User: The target is an Imm10 family immunity protein from an unclassified Streptomyces, and the binder is a 94-residue minibinder.

Target sequence: MSESRQWEVRTVTSSPNVPDDCFVVGISEDTEGSERYFIFQSRLSAPSAQARRLEMDSYCTVTESGDVNYGGLENVVITPASITLYFNEEAVEELSLSGRRVTLGLAPEVDVPLLVSGLRKVLFYGNAEKHPRFHDPFEEG

Starting design: MTRKEVRKRIEEIYREYKGDREKLRERQLEFMREVAEAFGVDPDSAKSFLEMFLIIFFSDIFNKEAQETHEETLEILEEELEEQEKSKGGKGKK

In silico complex, binder last:
């Protein structure tokens, strides 16, 4: 019964931080990050050999509980009104998710083009074996 | 040993010893040697500690609650790296 809790994204952020060599995309239920959220982070520069050895050579996903997973998305589907995230079993465990499929609504004020462009940049960082399949409303079918 | 456990331990050590900088340094370096051994990295190299720390804590670089721990731990690791470079007989002289 509680396995399918869905919430609505009201805030999307997408920005580089050159001094810290990172790119960050955030989707959240509220503007101050005090509620539910997903943050996707990558470096701007290519992964180092040590990062590859530690298997931290992809984007990471961070939740409001402080849980972290590297490269666990299998598929991302975006429509004008929703985003659906498909996680592998490792990510479900590491992020304490109720299931592999997470469907979130997108509030009318969400900048969907920004979300799409940001996610395509951050999720396709580094280790290609970890890149999700990606479908968005602007994609030619 | 997992990355989550490493992060938690670094924060616990910081909170326990942050009022005693010398003890904090001792305990953080002791723990970083344990982490290095667990991940198959040179346990005697401060350079390896620094590289490993920056990789492991990447997910926290914007985490306000982790900022103090991050900054103090980086300072400790950088100080140890400087000390190790000096003890090698000046190979790093400028």
């Amino acid at each position: 019964m509680s396995e399918s809790r869905q919430w609505e994204v009201r805030t999307v952020t997408s920005s580089p931080n050159v001094p810290d060599d990172c790119f960050v995309v955030g989707i959240s239920e509220d503007t101050e990050g005090s509620e539910r959220y997903f943050i996707f982070q990558s470096r701007l520069s290519a992964p180092s050999a040590q990062a590859r050895r530690l298997e931290m050579d992809s984007y990471c996903t961070v939740t409001e509980s402080g849980d972290v997973n590297y490269g666990g998305l299998e598929n991302v589907v975006i429509t004008p009104a929703s985003i659906t995230l498909y996680f592998n079993e490792e990510a479900v465990e590491e992020l304490s998710l109720s299931g592999r499929r997470v469907t979130l609504g997108l509030a009318p004020e969400v900048d969907v083009p920004l979300l799409v462009s940001g996610l395509r940049k951050v999720l396709f960082y580094g280790n290609a074996e970890k890149h999700p399949r990606f479908h968005d409303p602007f994609e030619e079918g | 040993m997992t990355r989550k456990e490493v992060r938690k331990r670094i924060e616990e050590i910081y909170r326990e010893y942050k009022g005693d900088r010398e003890k904090l340094r001792e305990r953080q370096l002791e723990f970083m040697r344990e982490v290095a051994e667990a991940f198959g990295v040179d346990p005697d190299s401060a350079k390896s500690f620094l590289e490993m720390f920056l990789i492991i804590f990447f997910s926290d670089i914007f985490n306000k609650e982790a900022q103090e721990t991050h900054e103090e731990t980086l300072e400790i690791l950088e100080e140890e790296l400087e000390e190790q470079e000096k003890s090698k007989g000046g190979k790093g002289k400028k």

How does this design sit on the target?

Reply: The structures and binding outcomes here are all predictions, with no measurements behind them. In binder helix 3, Glu51, Ile55 and Ile56 lie against a patch formed by target Gln50, Ala51, Leu54 and Met56. In the following loop, Phe58 rests near target Gln41, Arg43 and Cys60, while Ile61 and Phe62 reach target Cys22. From helix 1, Arg3 leans on target Met56, Val68 and Tyr70, and Lys4 forms a salt bridge with target Asp67.

User: Taking the best design so far as the incumbent, do the binder mutations Ile55→Met and Phe58→Trp make it stick better?

Reply: No, they make predicted binding worse, so the start stays. Ile55 had fitted against target Ala51 and Met56, and Phe58 had made a backbone hydrogen bond to target Gln41. The longer methionine and bulkier tryptophan give no reliable pose, and their effects cannot be separated.

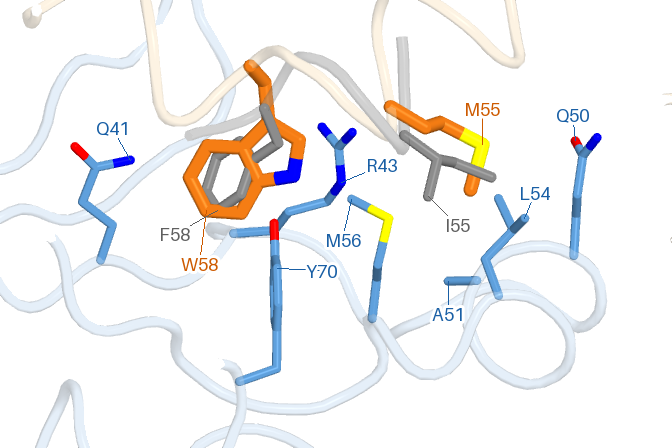
Ile55→Met and Phe58→Trp, with old side chains gray, new ones orange, and target residues including Gln41, Arg43 and Met56 blue. Each close-up shows one of several predicted models, with close polar atoms joined by dashes; only those that persist from model to model count as bonds in the text.

User: After Ile55→Gln alone, how well does it bind?

Reply: Less well than the start, by prediction. A polar amide replaces a branched hydrocarbon that touched target Gln50, Ala51, Leu54 and Met56. The variant cannot be placed with confidence, so the contacts offer no explanation.

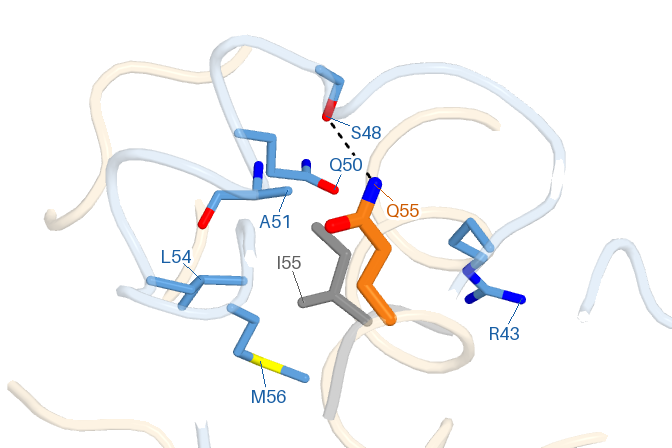
Ile55→Gln beside target Gln50, Ala51, Leu54 and Met56.

User: What happens to binding with Met52→Leu and Leu74→Lys?

Reply: It is predicted to improve, and this variant becomes the incumbent. Leu74 in helix 4 had no lasting contact, whereas Lys74 forms a salt bridge with target Asp20 and a hydrogen bond to the backbone of target Pro19. Position 52 in helix 3 only grazes the target either way. Pairing opposite charges is the likelier cause, but the mutations come together and the whole pose shifts.

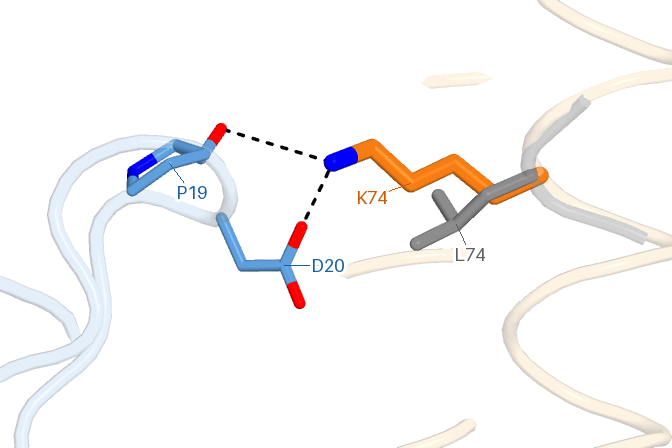
Leu74→Lys near target Pro19 and Asp20, with the old binder overlaid on the new pose.

User: Which direction does binding move with Lys74→Trp?

Reply: Sharply downward in the prediction, with no dependable pose. Tryptophan's large neutral ring cannot replace the lysine's salt bridge to target Asp20, which may account for the drop.

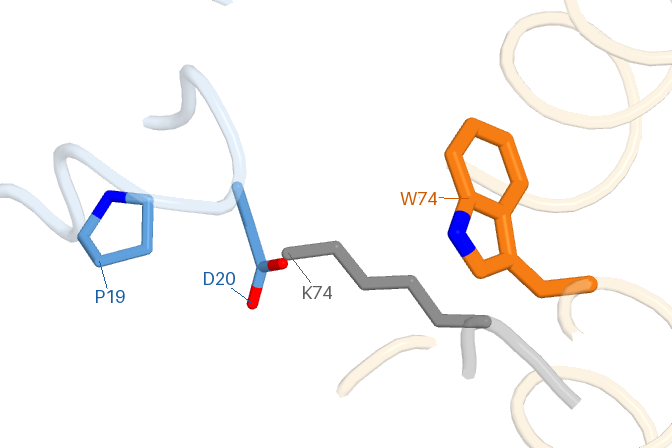
Lys74→Trp beside target Pro19 and Asp20.

User: Claim: the Lys74→His variant binds better than the incumbent. Agree or disagree?

Reply: Disagree; it is predicted to bind far worse, and its placement is uncertain. Histidine is polar, but shorter than lysine and mostly uncharged. Together with tryptophan, it suggests that target Pro19 and Asp20 call for reach and positive charge. Lys74 stays.

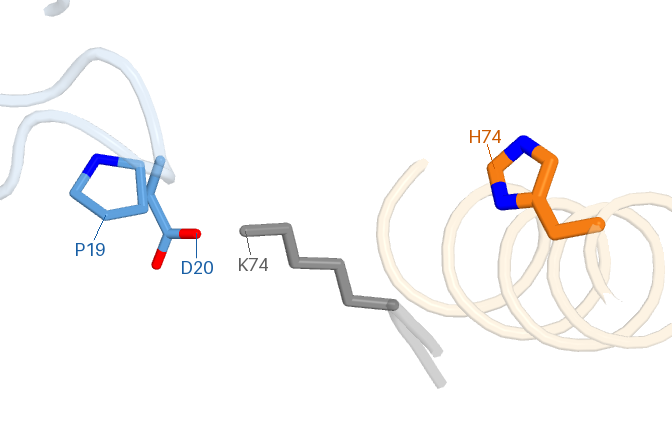
Lys74→His near target Pro19 and Asp20, overlaid on the earlier pose.

User: Do Ile55→Gln and Ser59→Val together make the binder stick better?

Reply: Yes, they improve predicted binding, and both are carried forward. Loop residue Ser59 only brushed target Gln41; Val59 makes a backbone hydrogen bond to it and rests against target Asp20. Gln55 keeps the isoleucine's contacts with target Ala51 and Met56 and its backbone hydrogen bond to target Tyr70. Glutamine alone hurt the starting design, so either valine compensates or the shifted pose suits glutamine better.

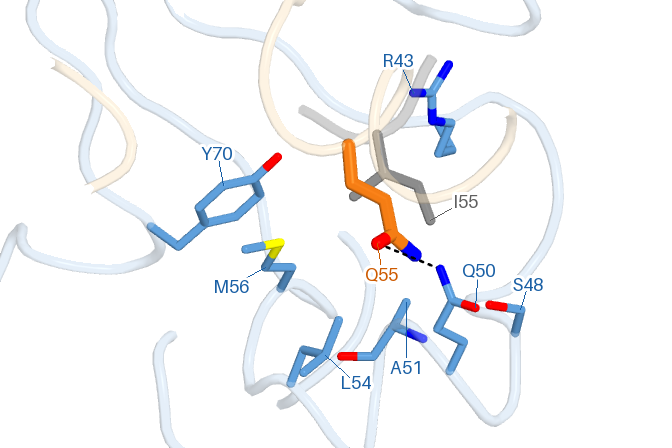
Ile55→Gln among target Ala51, Met56 and Tyr70.

User: After Phe62→Leu, how well does it bind?

Reply: Far less well, according to the prediction. In the incumbent, this loop phenylalanine spreads across target strand residues Gly26, Ile27, Ser28, Tyr37 and Ile39, plus nearby Gly33. Leucine yields no trustworthy pose. Glycine leaves backbone exposed, so a broad, flat ring probably covers this surface better than a branched chain.

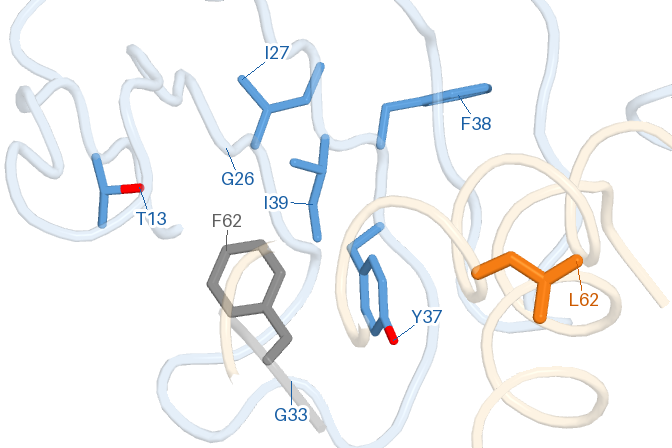
Phe62→Leu near target Gly26, Tyr37 and Ile39, overlaid on the earlier pose.

User: What happens if we go with Gln55→Glu and Asn63→Leu?

Reply: Predicted binding gets much weaker, and no clear pose emerges. Glutamate would put a negative charge against nonpolar target Ala51 and Met56, a plausible penalty. Loop residue Asn63 only skimmed target Tyr37, but replacing it could alter the loop's shape, so either mutation may be responsible.

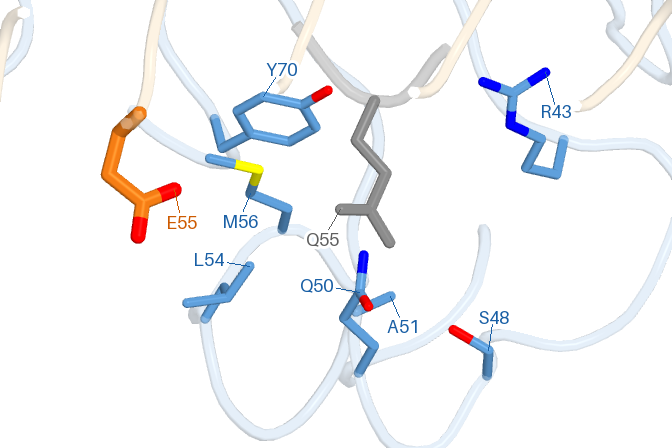
Gln55→Glu near target Ala51, Met56 and Tyr70, overlaid on the earlier pose.

User: Which way does binding move with Val41→Leu and Asp60→Ala?

Reply: Steeply downward, as modelled. Both positions are in binder loops. Leu41 touches target Gln50 just as valine did. Asp60, however, had hydrogen-bonded to target Tyr37 and lain against both that residue and target Ile39, while alanine holds no steady contact. That loss is the more likely cause, though it is not isolated here.

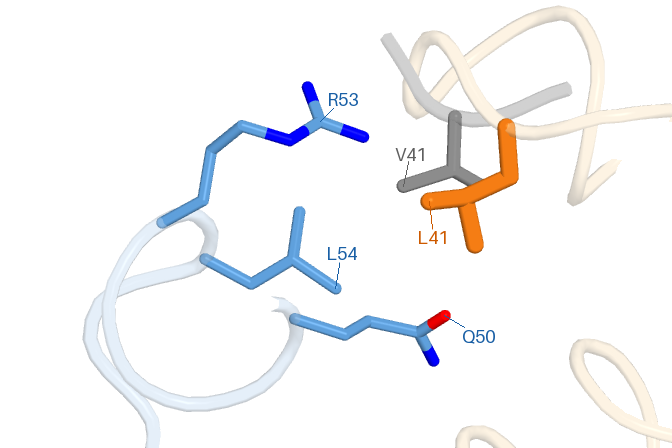
Val41→Leu beside target Gln50, Arg53 and Leu54.

User: Claim: Arg7→Asn with Phe58→Leu beats the incumbent. Agree or disagree?

Reply: Disagree; computed binding is far worse. Arg7 in helix 1 had hydrogen-bonded to the backbone of target Gly66 and leaned on target Val68, while Phe58 touched target Gln41. Asparagine may be too short to do the arginine's job, but with paired mutations and no reliable pose, the cause stays open.

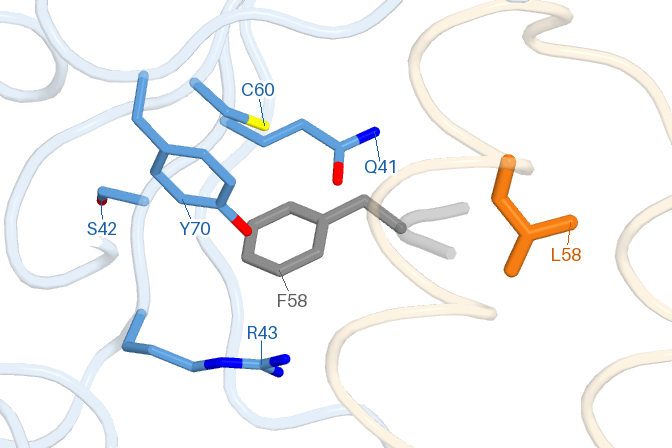
Phe58→Leu near target Gln41, Arg43 and Cys60, overlaid on the earlier pose.

User: Does Phe58→Pro make the binder stick better?

Reply: Yes, predicted binding improves greatly, making this the incumbent. Where phenylalanine leaned only on polar target Gln41, proline nestles against target Cys60, Val62 and Val68. Its compact ring seems to suit that hydrophobic strand surface, and its restricted backbone may steady the loop after helix 3. The gain comes despite lost contacts elsewhere, including binder Arg3 with target Tyr70.

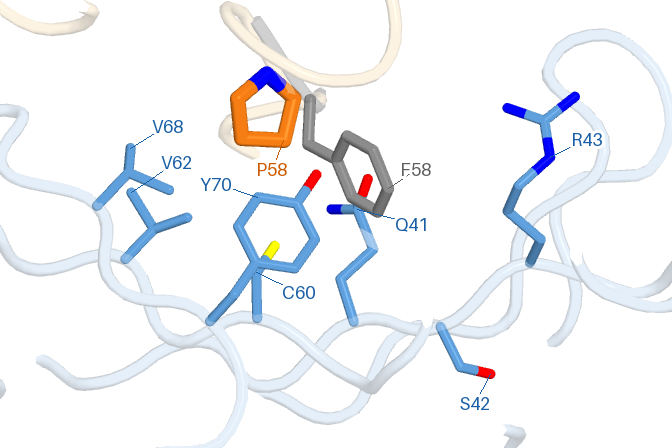
Phe58→Pro among target Gln41, Cys60, Val62 and Val68.

User: After Lys4→Leu and Ser48→Arg, how well does it bind?

Reply: It is expected to bind less well. Leu4 gives up the salt bridge with target Asp67 and hardly reaches that residue. In helix 3, binder position 48 keeps its backbone hydrogen bond to target Gln50 with either side chain. The missing charge pair is therefore the more plausible explanation.

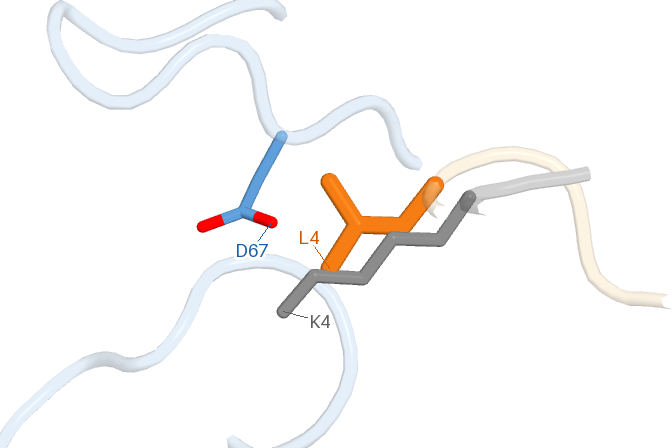
Lys4→Leu beside target Asp67.

User: What happens to binding with Asp60→Tyr?

Reply: It gets far weaker in the prediction. The hydrogen bond to target Tyr37 disappears, and the new ring makes only glancing contact with target Ile39, Gln41 and Val62. This mutation stands alone, so it points directly to position 60, where a short hydrogen-bond acceptor seems to fit better than a large aromatic.

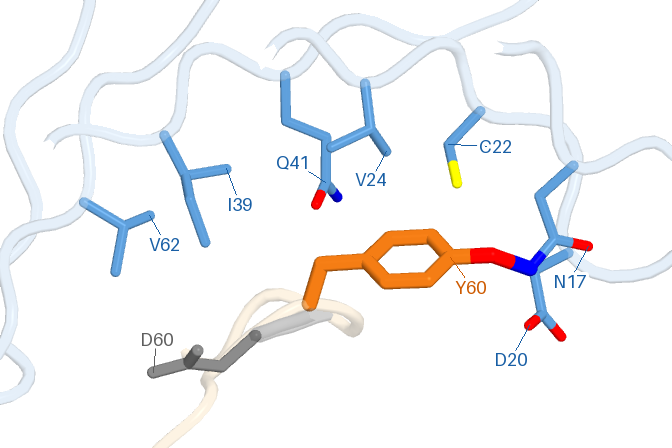
Asp60→Tyr near target Ile39, Gln41 and Val62.

User: Which direction does binding take with Glu51→Arg and Phe62→Asp?

Reply: Predicted binding falls a long way, and the pose becomes uncertain. Glu51 had hydrogen-bonded to target Ser48 and rested on target Gln50; arginine reverses its charge. Asp62 puts a small acid where a ring covered target Gly26, Tyr37 and Ile39. Given the Phe62→Leu result, losing the ring might be enough, though Arg51 may contribute.

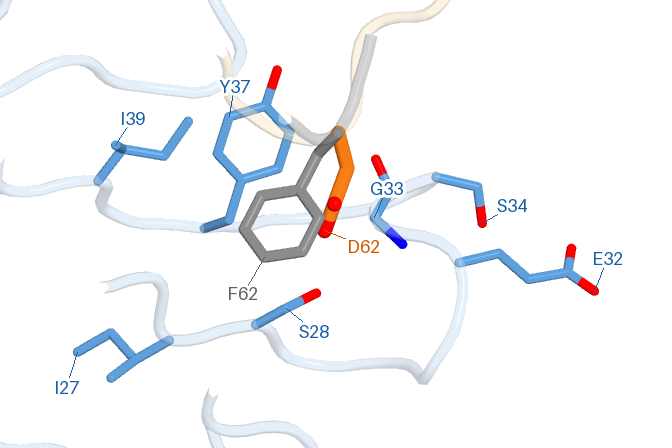
Phe62→Asp near target Ser28, Tyr37 and Ile39, overlaid on the earlier pose.

User: Claim: Val41→Tyr with Lys74→Val makes a better binder. Agree or disagree?

Reply: Disagree; it is modelled to bind worse. Tyr41 keeps contact with target Gln50 and adds target Leu54, but Val74 loses both the salt bridge to target Asp20 and the hydrogen bond to target Pro19. Binder Arg7 also loses its bond to target Gly66. The added packing apparently fails to repay those polar interactions.

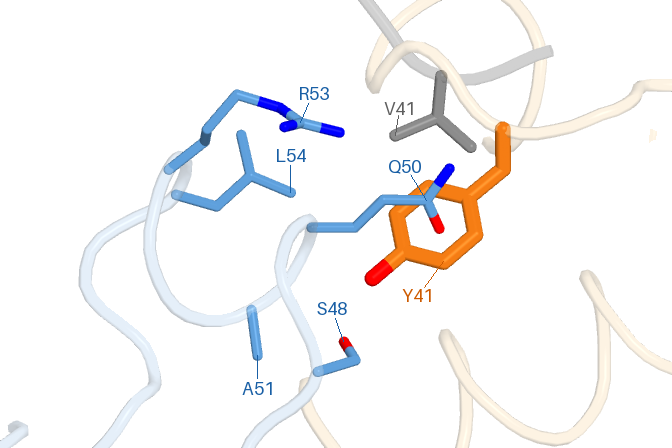
Val41→Tyr beside target Gln50, Arg53 and Leu54.

User: Do Val41→Leu and Ile61→Glu strengthen binding?

Reply: No, they make predicted binding much worse. Leu41 again preserves the contact with target Gln50. Loop residue Ile61 had sat on target Val24 and Ile39, and glutamate finds no stable partner. A charged group probably suits that greasy patch poorly, although Leu41 is not tested separately.

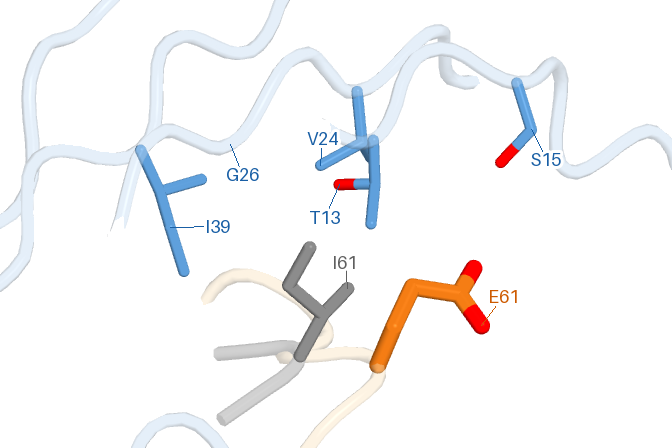
Ile61→Glu near target Val24, Gly26 and Ile39.

User: After Arg7→Tyr and Asp60→Ile, how well does it bind?

Reply: Much less well, as computed. Tyr7 touches target Gly66 but lacks the arginine's hydrogen bond to it. Ile60 meets target Val62 instead of target Tyr37 and Ile39. Each mutation trades a hydrogen bond for packing, which may explain the decline; a new bond from binder Lys4 to target Ser96 does not rescue it.

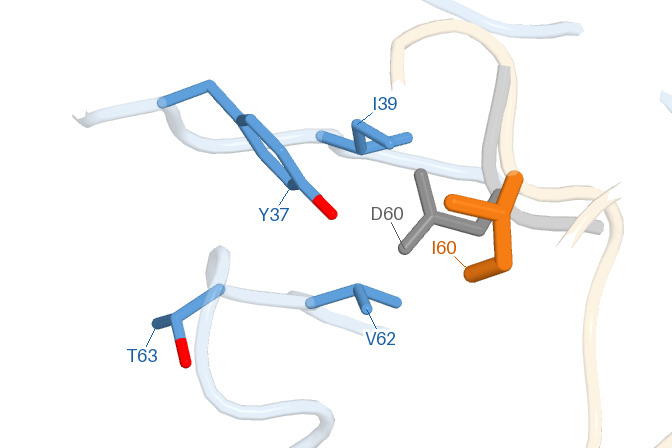
Asp60→Ile among target Tyr37, Ile39 and Val62.

User: What happens if we go with Gln55→Phe and Pro58→Tyr?

Reply: Predicted binding gets far weaker. Phe55 retains the glutamine's contacts and adds target Arg43. Tyr58 leaves target Cys60, Val62 and Val68 for target Gln41, much as phenylalanine sat before. Undoing the proline's fit is the likelier cause, though Phe55 may share the blame.

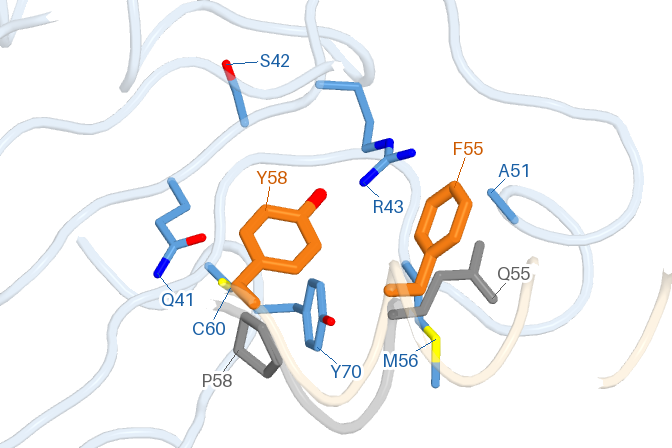
Gln55→Phe and Pro58→Tyr near target Gln41, Arg43, Met56 and Cys60.

User: Which design comes out best overall?

Reply: The one carrying Met52→Leu, Ile55→Gln, Phe58→Pro, Ser59→Val and Leu74→Lys. It is predicted to bind far better than the start, with a confidently modelled interface.

Final design: MTRKEVRKRIEEIYREYKGDREKLRERQLEFMREVAEAFGVDPDSAKSFLELFLQIFPVDIFNKEAQETHEETKEILEEELEEQEKSKGGKGKK

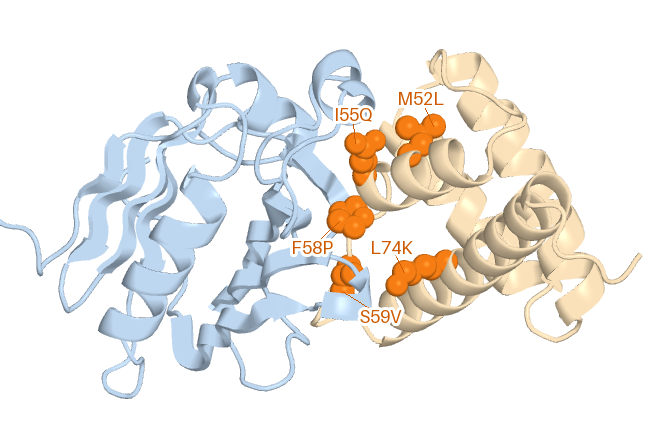
The whole final complex, with the target pale blue, the binder pale orange, and side chains that differ from the start as orange spheres.

User: What does this target want from a binder?

Reply: The predictions favor a binder loop fitted closely to the target's strands. That means compact Pro58 on target Cys60, Val62 and Val68; Asp60 accepting a hydrogen bond from target Tyr37; and aromatic Phe62 over target Gly26, Tyr37 and Ile39. They also favor long, positive Lys74 beside target Pro19 and Asp20. Single mutations support each of these.

Paired mutations suggest, less firmly, keeping hydrophobic Ile61 on target Val24 and Ile39, Val59 by target Asp20 and Gln41, and an uncharged residue such as Gln55 against target Ala51 and Met56. In helix 1, they support Lys4 opposite target Asp67 and Arg7 reaching the backbone of target Gly66.

The predictions argue against large aromatics at binder positions 58, 60 and 74, acids at 55, 61 and 62, and giving up a salt bridge or hydrogen bond merely to add hydrophobic bulk.